# Side-chain preferences of a minibinder against a lysozyme inhibitor LprI N-terminal domain-containing protein

The starting design is a helical minibinder of 91 residues that lays its fourth helix, supported by its first, against the helices of its target, a lysozyme inhibitor LprI N-terminal domain-containing protein. All structures and binding outcomes described here are computed rather than measured.

Target sequence: MKKIMAFILLSYSAAPFALQIDRNNLYSPAYTKCLDNAKGEHPSVMSCIEDEKILLRKMSLERLHDDIHDDEQTKLALKIKNMDSMWALFVREKCTVILELGGQRGEMLKGDCEVREEIERLRYIREIFIESEI

Starting design: SNSEAFDEAMDRLDEIAEMDDPEEIVEEFEDLFELADEVVEGKEDDPELQAIAEEKKEELKAQIEEFLAPESYDFREAILLAMELFFAITV

This is the structural model for those sequences.
Amino acid sequence: MKKIMAFILLSYSAAPFALQIDRNNLYSPAYTKCLDNAKGEHPSVMSCIEDEKILLRKMSLERLHDDIHDDEQTKLALKIKNMDSMWALFVREKCTVILELGGQRGEMLKGDCEVREEIERLRYIREIFIESEI
Amino acid sequence: SNSEAFDEAMDRLDEIAEMDDPEEIVEEFEDLFELADEVVEGKEDDPELQAIAEEKKEELKAQIEEFLAPESYDFREAILLAMELFFAITV
Repeated sequence: MKKIMAFILLSYSAAPFALQIDRNNLYSPAYTKCLDNAKGEHPSVMSCIEDEKILLRKMSLERLHDDIHDDEQTKLALKIKNMDSMWALFVREKCTVILELGGQRGEMLKGDCEVREEIERLRYIREIFIESEI
Repeated sequence: SNSEAFDEAMDRLDEIAEMDDPEEIVEEFEDLFELADEVVEGKEDDPELQAIAEEKKEELKAQIEEFLAPESYDFREAILLAMELFFAITV
């Protein structure tokens, strides 16, 4: 049986900010379009970032919540909650390092760091639970 | 149940994301705090859960206070924190 994986494939032609940071080309088409329309303007870029973080976080947490079961999975649930807490703290520390790059560009680079971490986390979650959907 | 509370919180946060009125948004977060308190009230025997819930509630409160400050009306970080709160207390 073929496994179905959803990958967000992004095509870049003129988004220098996003291109310099995107190593996996995993940004959604909607996020890429949002960044392109923002033209590097800080408020618009930050709006794109925050909306994408909400979408990705919702998808991740709903998938984790849906796939945890009560009895044997009580230990699994605790491990996953600890993983989520440690992940969130690590991402905050990792991405805050970039903030010291200065000014409005530092904030946008920090936000992009956070979106990339959300994408990687969602990918991990989907990989460990892919068989439960089939 | 916990699954019902998580689903309800996520549905309410979807509604909050579409709101424009700061006073209405604050009232909805207050309702979410009440829902979280109801979930946690039944779990008083779990001190690790109680500590996590208090930490995340304080982060959410601080973010809501930042939103209410002059010149700031962006709720998106508070939405993220609320999602994490309800995940932590229902899973």

Along helix 4, the binder's I79, L80 and M83 gather around target I54, while F87 rests on target L61 and L64. Binder R76, E77 and E84 form salt bridges with target D51, K53 and R57, respectively. From helix 1, F6 covers target L61, E62 and H65, and M10 and D14 meet target K58. Each round makes substitutions in the incumbent, meaning the best binder design so far.

1. The first round tests F6D+M10E+M83N. All three original residues are hydrophobic: F6 lies on target L61, E62 and H65, M10 on target K58, and M83 on target I54, R57 and K58. Due to these substitutions, the predicted interaction is severely undermined. The variant cannot be placed reliably, probably because polar groups make poor partners for aliphatic side chains and the carbon stems of lysine and arginine. The starting design is kept.

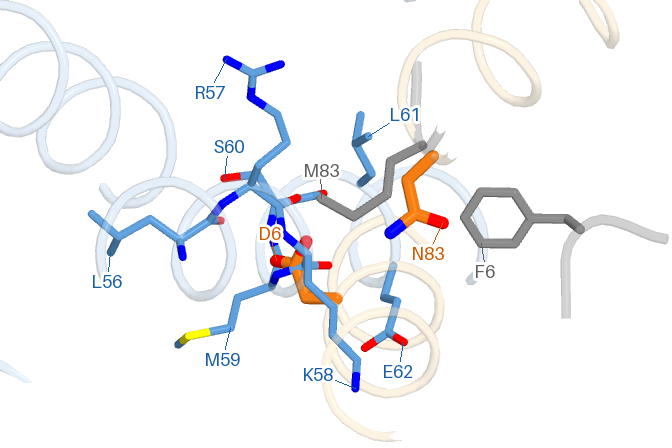
F6D and M83N are overlaid on the incumbent's pose near target R57, K58, L61 and E62, with old side chains gray, new ones orange and target residues blue. Here and below, any dashes link polar atoms that lie close in one sampled model; the text counts only contacts that most of the models share.

2. R76I+L80R+A88Q alters helix 4, where R76 pairs with target D51, L80 rests on target K53, I54 and R57, and A88 has a backbone hydrogen bond to target K81. In this variant, the modelled bond with the target is much weaker than in the incumbent. No dependable arrangement emerges. Plausible causes are the removal of a salt bridge and the arrival of arginine beside two basic target residues.

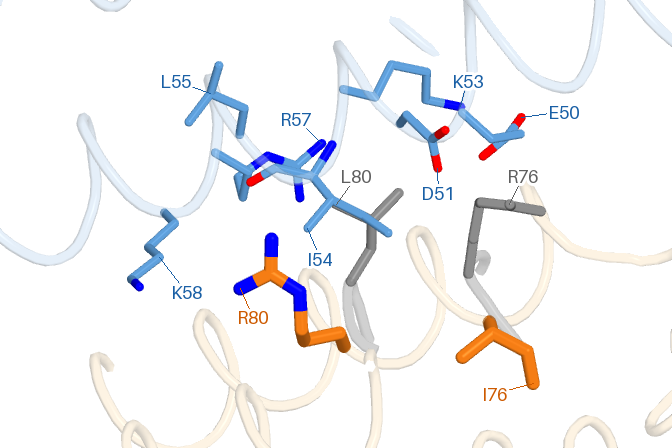
L80R and R76I are overlaid on the incumbent's pose beside target D51, K53, I54 and R57.

3. S3Y+D74G+I79Y replaces S3 and D74, which only graze target H65 and E50 respectively, and I79, which leans on target I54. When it is introduced into the incumbent, predicted binding is weakened. Binder Y3 reaches target H65 and H69, and Y79 stays on target I54, but G74 has no stable partner and binder E84 leaves target L61. Extra aromatic contact at the edge apparently fails to offset the other changes.

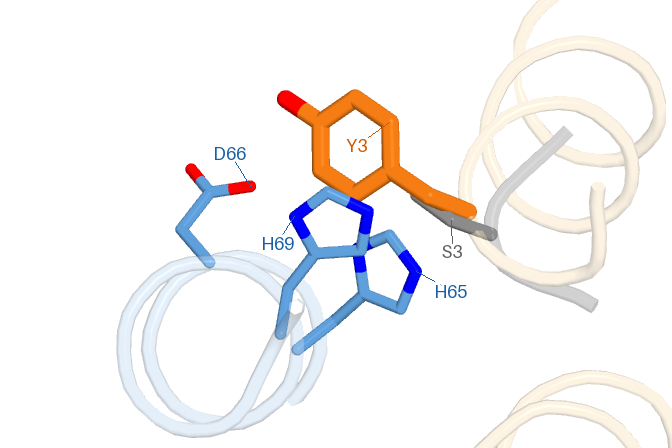
S3Y is shown with target H65, D66 and H69.

4. In E77N+F87L+A88G, the residues replaced are E77, paired with target K53 but close to the like-charged target E50; F87, nestled among target L61, L64, H65, I80 and D84; and A88, bonded through its backbone to target K81. According to the prediction, the variant binds far worse than the incumbent. Its placement is uncertain. Leucine may underfill the space the ring occupies, and glycine may loosen the end of the helix.

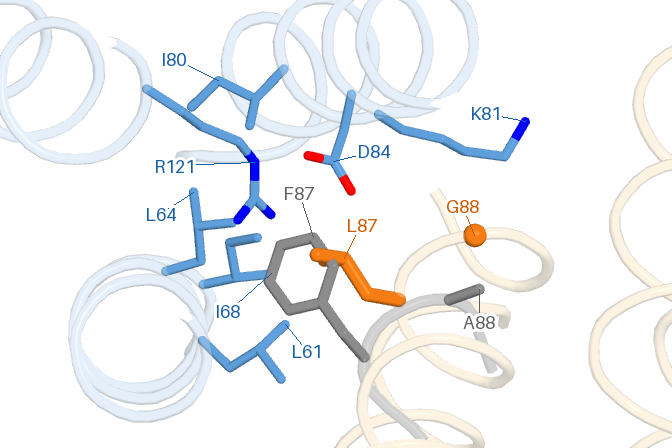
F87L and A88G are shown among target L61, L64, I80, K81 and D84.

5. I79L+E84M+F87L changes I79 on target I54, E84 on target R57 and L61, and again F87 beside target L61 and L64. The variant's predicted affinity probably sinks far below the incumbent's. With no trustworthy geometry to inspect, the likeliest explanations are the smaller side chain at binder position 87 and methionine's inability to form the salt bridge to target R57.

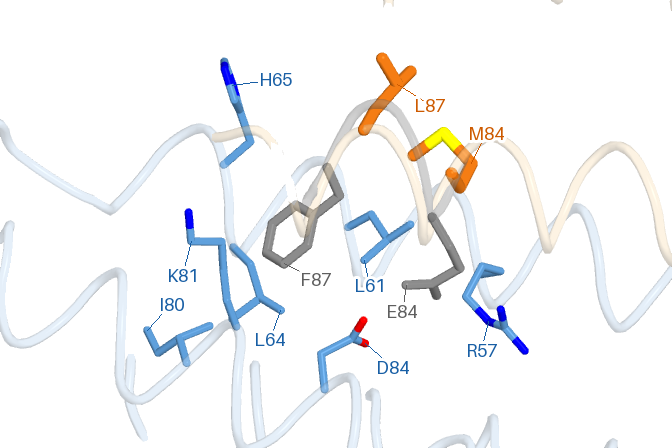
F87L and E84M are overlaid on the incumbent's pose near target R57, L61, L64 and H65.

6. M83W+A88W puts tryptophan in place of M83, which spans target I54, R57 and K58, and of A88, next to target K81. Against the incumbent, the pair likely loses heavily on predicted binding. No convincing complex results, which suggests that one or both rigid rings are too bulky for helix 4 to seat properly.

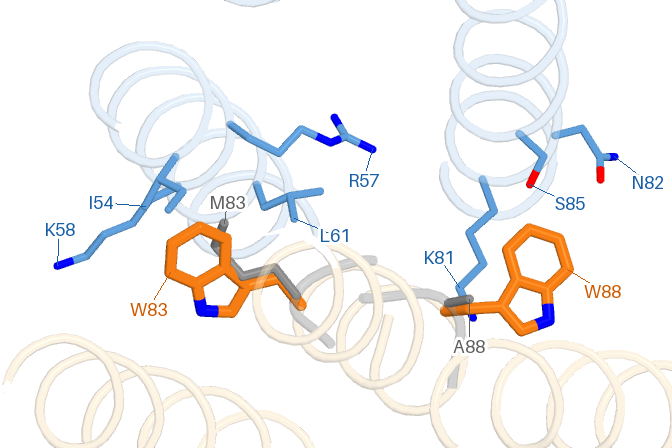
M83W and A88W are shown with target I54, R57, K58, K81 and S85.

7. K56I+R76L+M83E replaces K56, which brushes target S85 from helix 3; R76, which lies along target E50, D51 and I54; and M83, also on target I54. Due to these substitutions, the computed interaction is greatly undermined. The binding mode is unresolved. Leucine cannot pair with target D51, and glutamate would bring charge into a largely nonpolar contact, so either may be responsible.

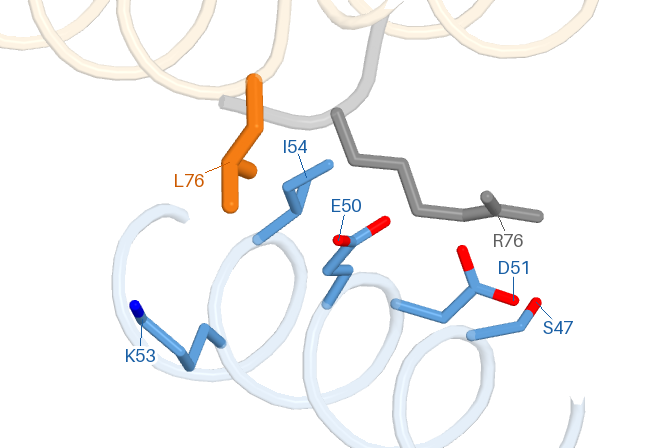
R76L is shown beside target S47, E50, D51 and I54.

8. F6L+L80F exchanges two hydrophobic residues, F6 on target L61, E62 and H65, and L80 on target K53, I54 and R57. In this variant, the bond with the target is expected to be far weaker than in the incumbent. Binder L6 makes no lasting contact, and F80 trades target I54 for target E118. Binder R76 gains a hydrogen bond to target S47, but binder E84 loses its bridge to target R57 and nears the acidic target E118. Shape therefore seems to matter as well as hydrophobicity.

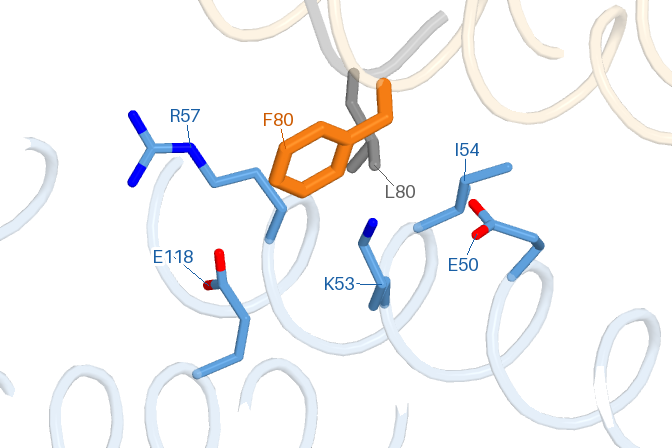
L80F is shown with target K53, I54, R57 and E118.

9. F6Y+E77I adds a hydroxyl to F6, which covers target L61, E62 and H65, and removes the acid that pairs with target K53. When it enters the incumbent, predicted binding is sharply weakened. Binder Y6 stays on target H65 and hydrogen-bonds to the backbone of target L61 and E62, I77 only skims target E50, and R76 bonds to target S47. The new hydrogen bonds presumably do not repay the lost packing and salt bridge.

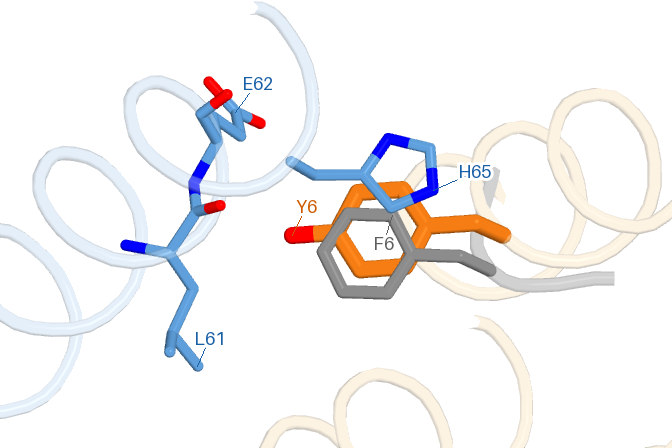
F6Y is shown against target L61, E62 and H65.

10. E77N+M83F again replaces the partner of target K53, together with the methionine lying across target I54, R57 and K58. According to the prediction, the variant binds worse than the incumbent, which is still the starting design. Binder F83 keeps those three neighbours, but N77 disengages and binder E84 slips off target L61. The cost could come from the missing charge pair or from the stiffer ring.

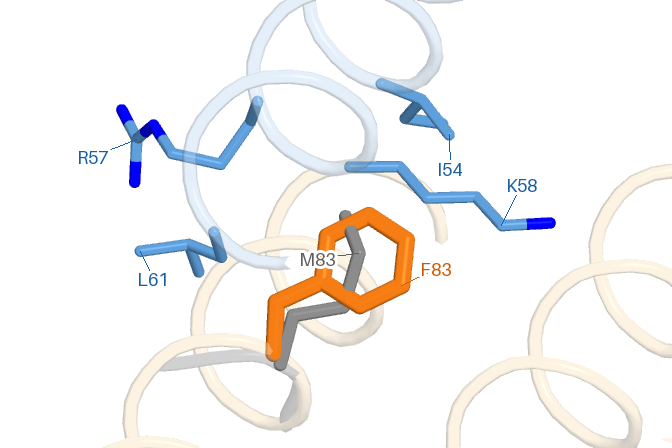
M83F is shown with target I54, R57, K58 and L61.

11. N2S+Q63E changes N2, in glancing contact with target H65, and Q63, a helix 3 residue with no regular target partner. The variant's predicted affinity probably rises above the incumbent's, and both substitutions are carried forward. Neither new residue gains a contact. Elsewhere, binder R76 hydrogen-bonds to target S47 and binder D7 approaches the like-charged target D66. These contacts do not readily explain the gain.

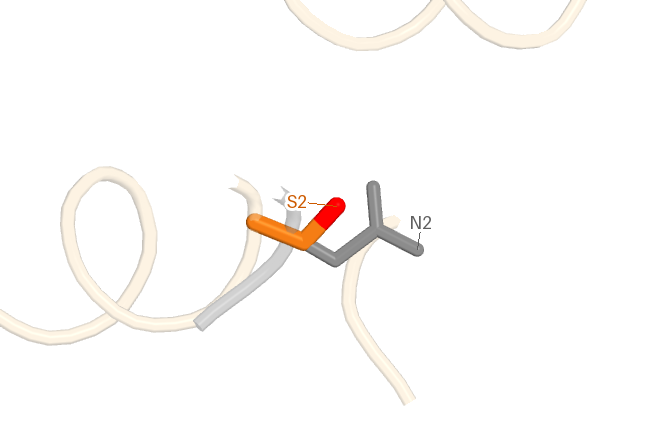
N2S is shown with no target residue near enough to draw.

12. D7R+L60K+T90S replaces D7, now near target D66; L60, which has no consistent target contact; and T90, which lightly touches target H65. Against the incumbent, it likely wins on predicted binding, and all three substitutions are kept. Binder S90 hydrogen-bonds to target K81 through both backbone and side chain, while binder A88 gives up its bond to that lysine. Binder R7 only grazes target H65, K60 sits near the like-charged target R92, and binder L49 and I52 settle onto target L78. The gain may reflect relief of acid–acid repulsion, the new hydrogen bonds or the helix 3 packing, and cannot be assigned to one substitution.

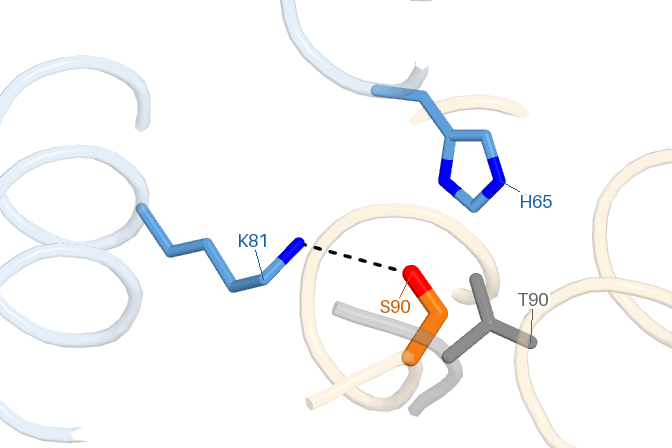
T90S is shown with target H65 and K81.

13. D14A+K56R alters D14, salt-bridged to target K58, and K56, now in faint contact with target N82. Under these substitutions, the predicted interaction is essentially undisturbed, and the incumbent stays. Binder A14 rests against target K58, R56 only brushes target L78, K81 and N82, and M10 loses contact with target E62. The salt bridge appears dispensable, perhaps because nonpolar contact with the lysine compensates.

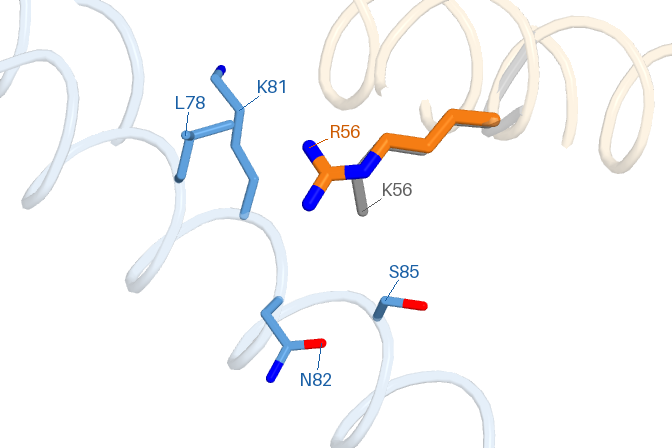
K56R is shown near target L78, K81, N82 and S85.

14. E65R+Y73R places arginines in helix 3 and a loop of the binder, where neither original residue regularly meets the target. In this variant, the modelled bond is about as strong as in the incumbent, which is retained. Neither arginine engages the target, which probably accounts for the tolerance. Elsewhere, binder R7 gains a salt bridge with target E62 and binder I52 leaves target L78.

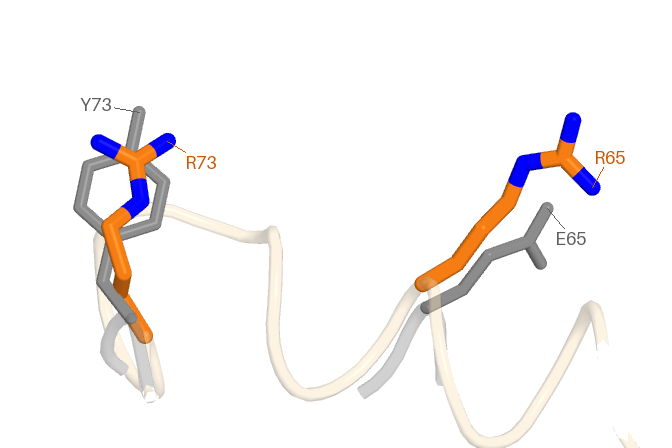
E65R and Y73R are shown with no target residue within drawing distance.

15. S3H+F6Y+R76N replaces S3, hydrogen-bonded to target H65; F6, on target L61, E62 and H65; and R76, paired with target D51. When it is introduced into the incumbent, computed binding is weakened. Binder H3 keeps the hydrogen bond and adds packing, but Y6 no longer covers target L61, and N76 touches target E50 and I54 without the salt bridge. Either loss could explain the decline.

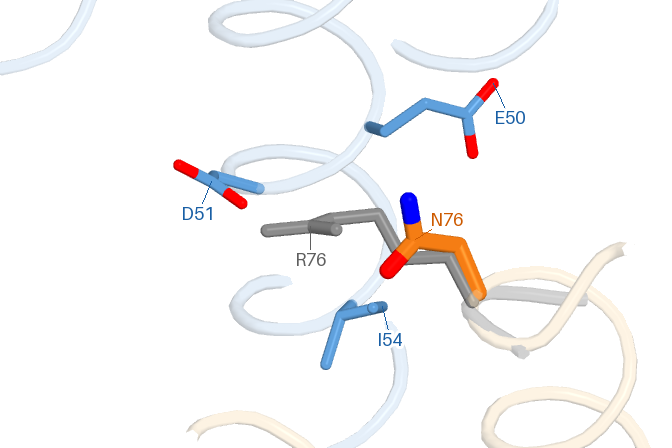
R76N is shown with target E50, D51 and I54.

16. F6Y+E77Y+L81Y puts tyrosine in place of F6, on target L61, E62 and H65; E77, by now only skirting target K53 and R92; and L81, which just reaches target R92. According to the prediction, the variant binds worse than the incumbent. Binder Y77 hydrogen-bonds to target K53, Y81 lies on target R92, and Y6 exchanges packing on target L61 and E62 for bonds to their backbone. Every F6Y variant loses the ring's packing on target L61, a plausible shared cause, although F6Y is never tested alone.

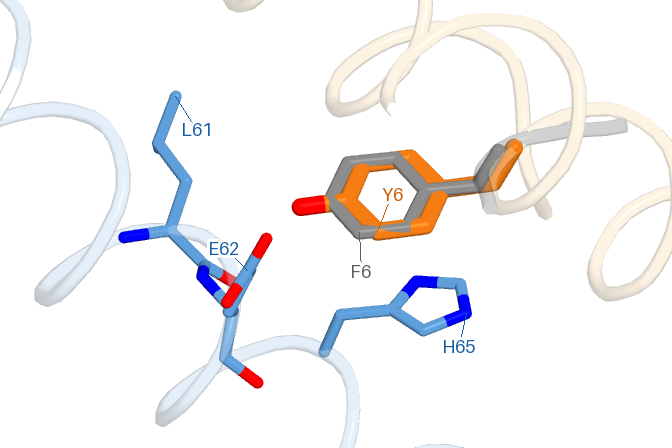
F6Y is shown beside target L61, E62 and H65.

17. K60L+L80R+E84D reverts K60, near target R92, and replaces L80, on target K53, I54 and R57, and E84, which now bridges target R57 and R92. The variant's predicted affinity probably sinks below the incumbent's. Binder R80 pairs with target E50 but lies close to the positive target K53, and the shorter binder D84 bridges only target R57. Binder L60 finds no partner, and binder L49, I52 and V91 all leave target L78. These losses seem to outweigh the new salt bridge.

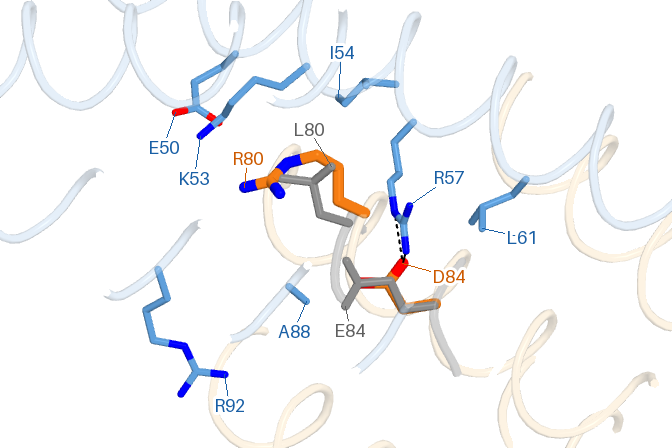
L80R and E84D are shown among target E50, K53, I54, R57 and R92.

The best design overall comes from round 12 and carries N2S+D7R+L60K+Q63E+T90S. It is predicted to bind far better than the starting design, with a confidently modelled interface.

Final design: SSSEAFREAMDRLDEIAEMDDPEEIVEEFEDLFELADEVVEGKEDDPELQAIAEEKKEEKKAEIEEFLAPESYDFREAILLAMELFFAISV

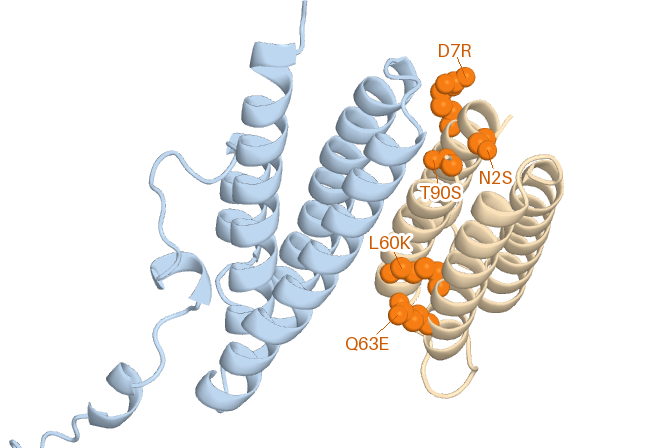
The final complex is shown with the target pale blue, the binder pale orange and the side chains that differ from the start as orange spheres.

The predictions favor a binder that keeps a closely fitted hydrophobic core: aliphatic I79 and L80 and flexible M83 around target I54, M10 on target K58, and phenylalanines at positions 6 and 87 against target L61 and H65. Long charged side chains flank this core, with binder R76 reaching target D51 and binder E84 reaching target R57 and R92. At the rim, the favored design offers a small hydroxyl residue at position 90 to target K81, lays L49 and I52 on target L78, and has no acid at position 7 near target D66. Binder positions 14, 65 and 73 appear tolerant of the changes tried.

Because substitutions always come in groups, these individual preferences remain inferences. Taken together, the predictions argue against polar residues or bulky rings at binder positions 80 and 83, against replacing either phenylalanine, and against shortening or neutralizing R76 or E84. They favor refining the edges of the interface and avoiding new polar contacts that come at the expense of core packing.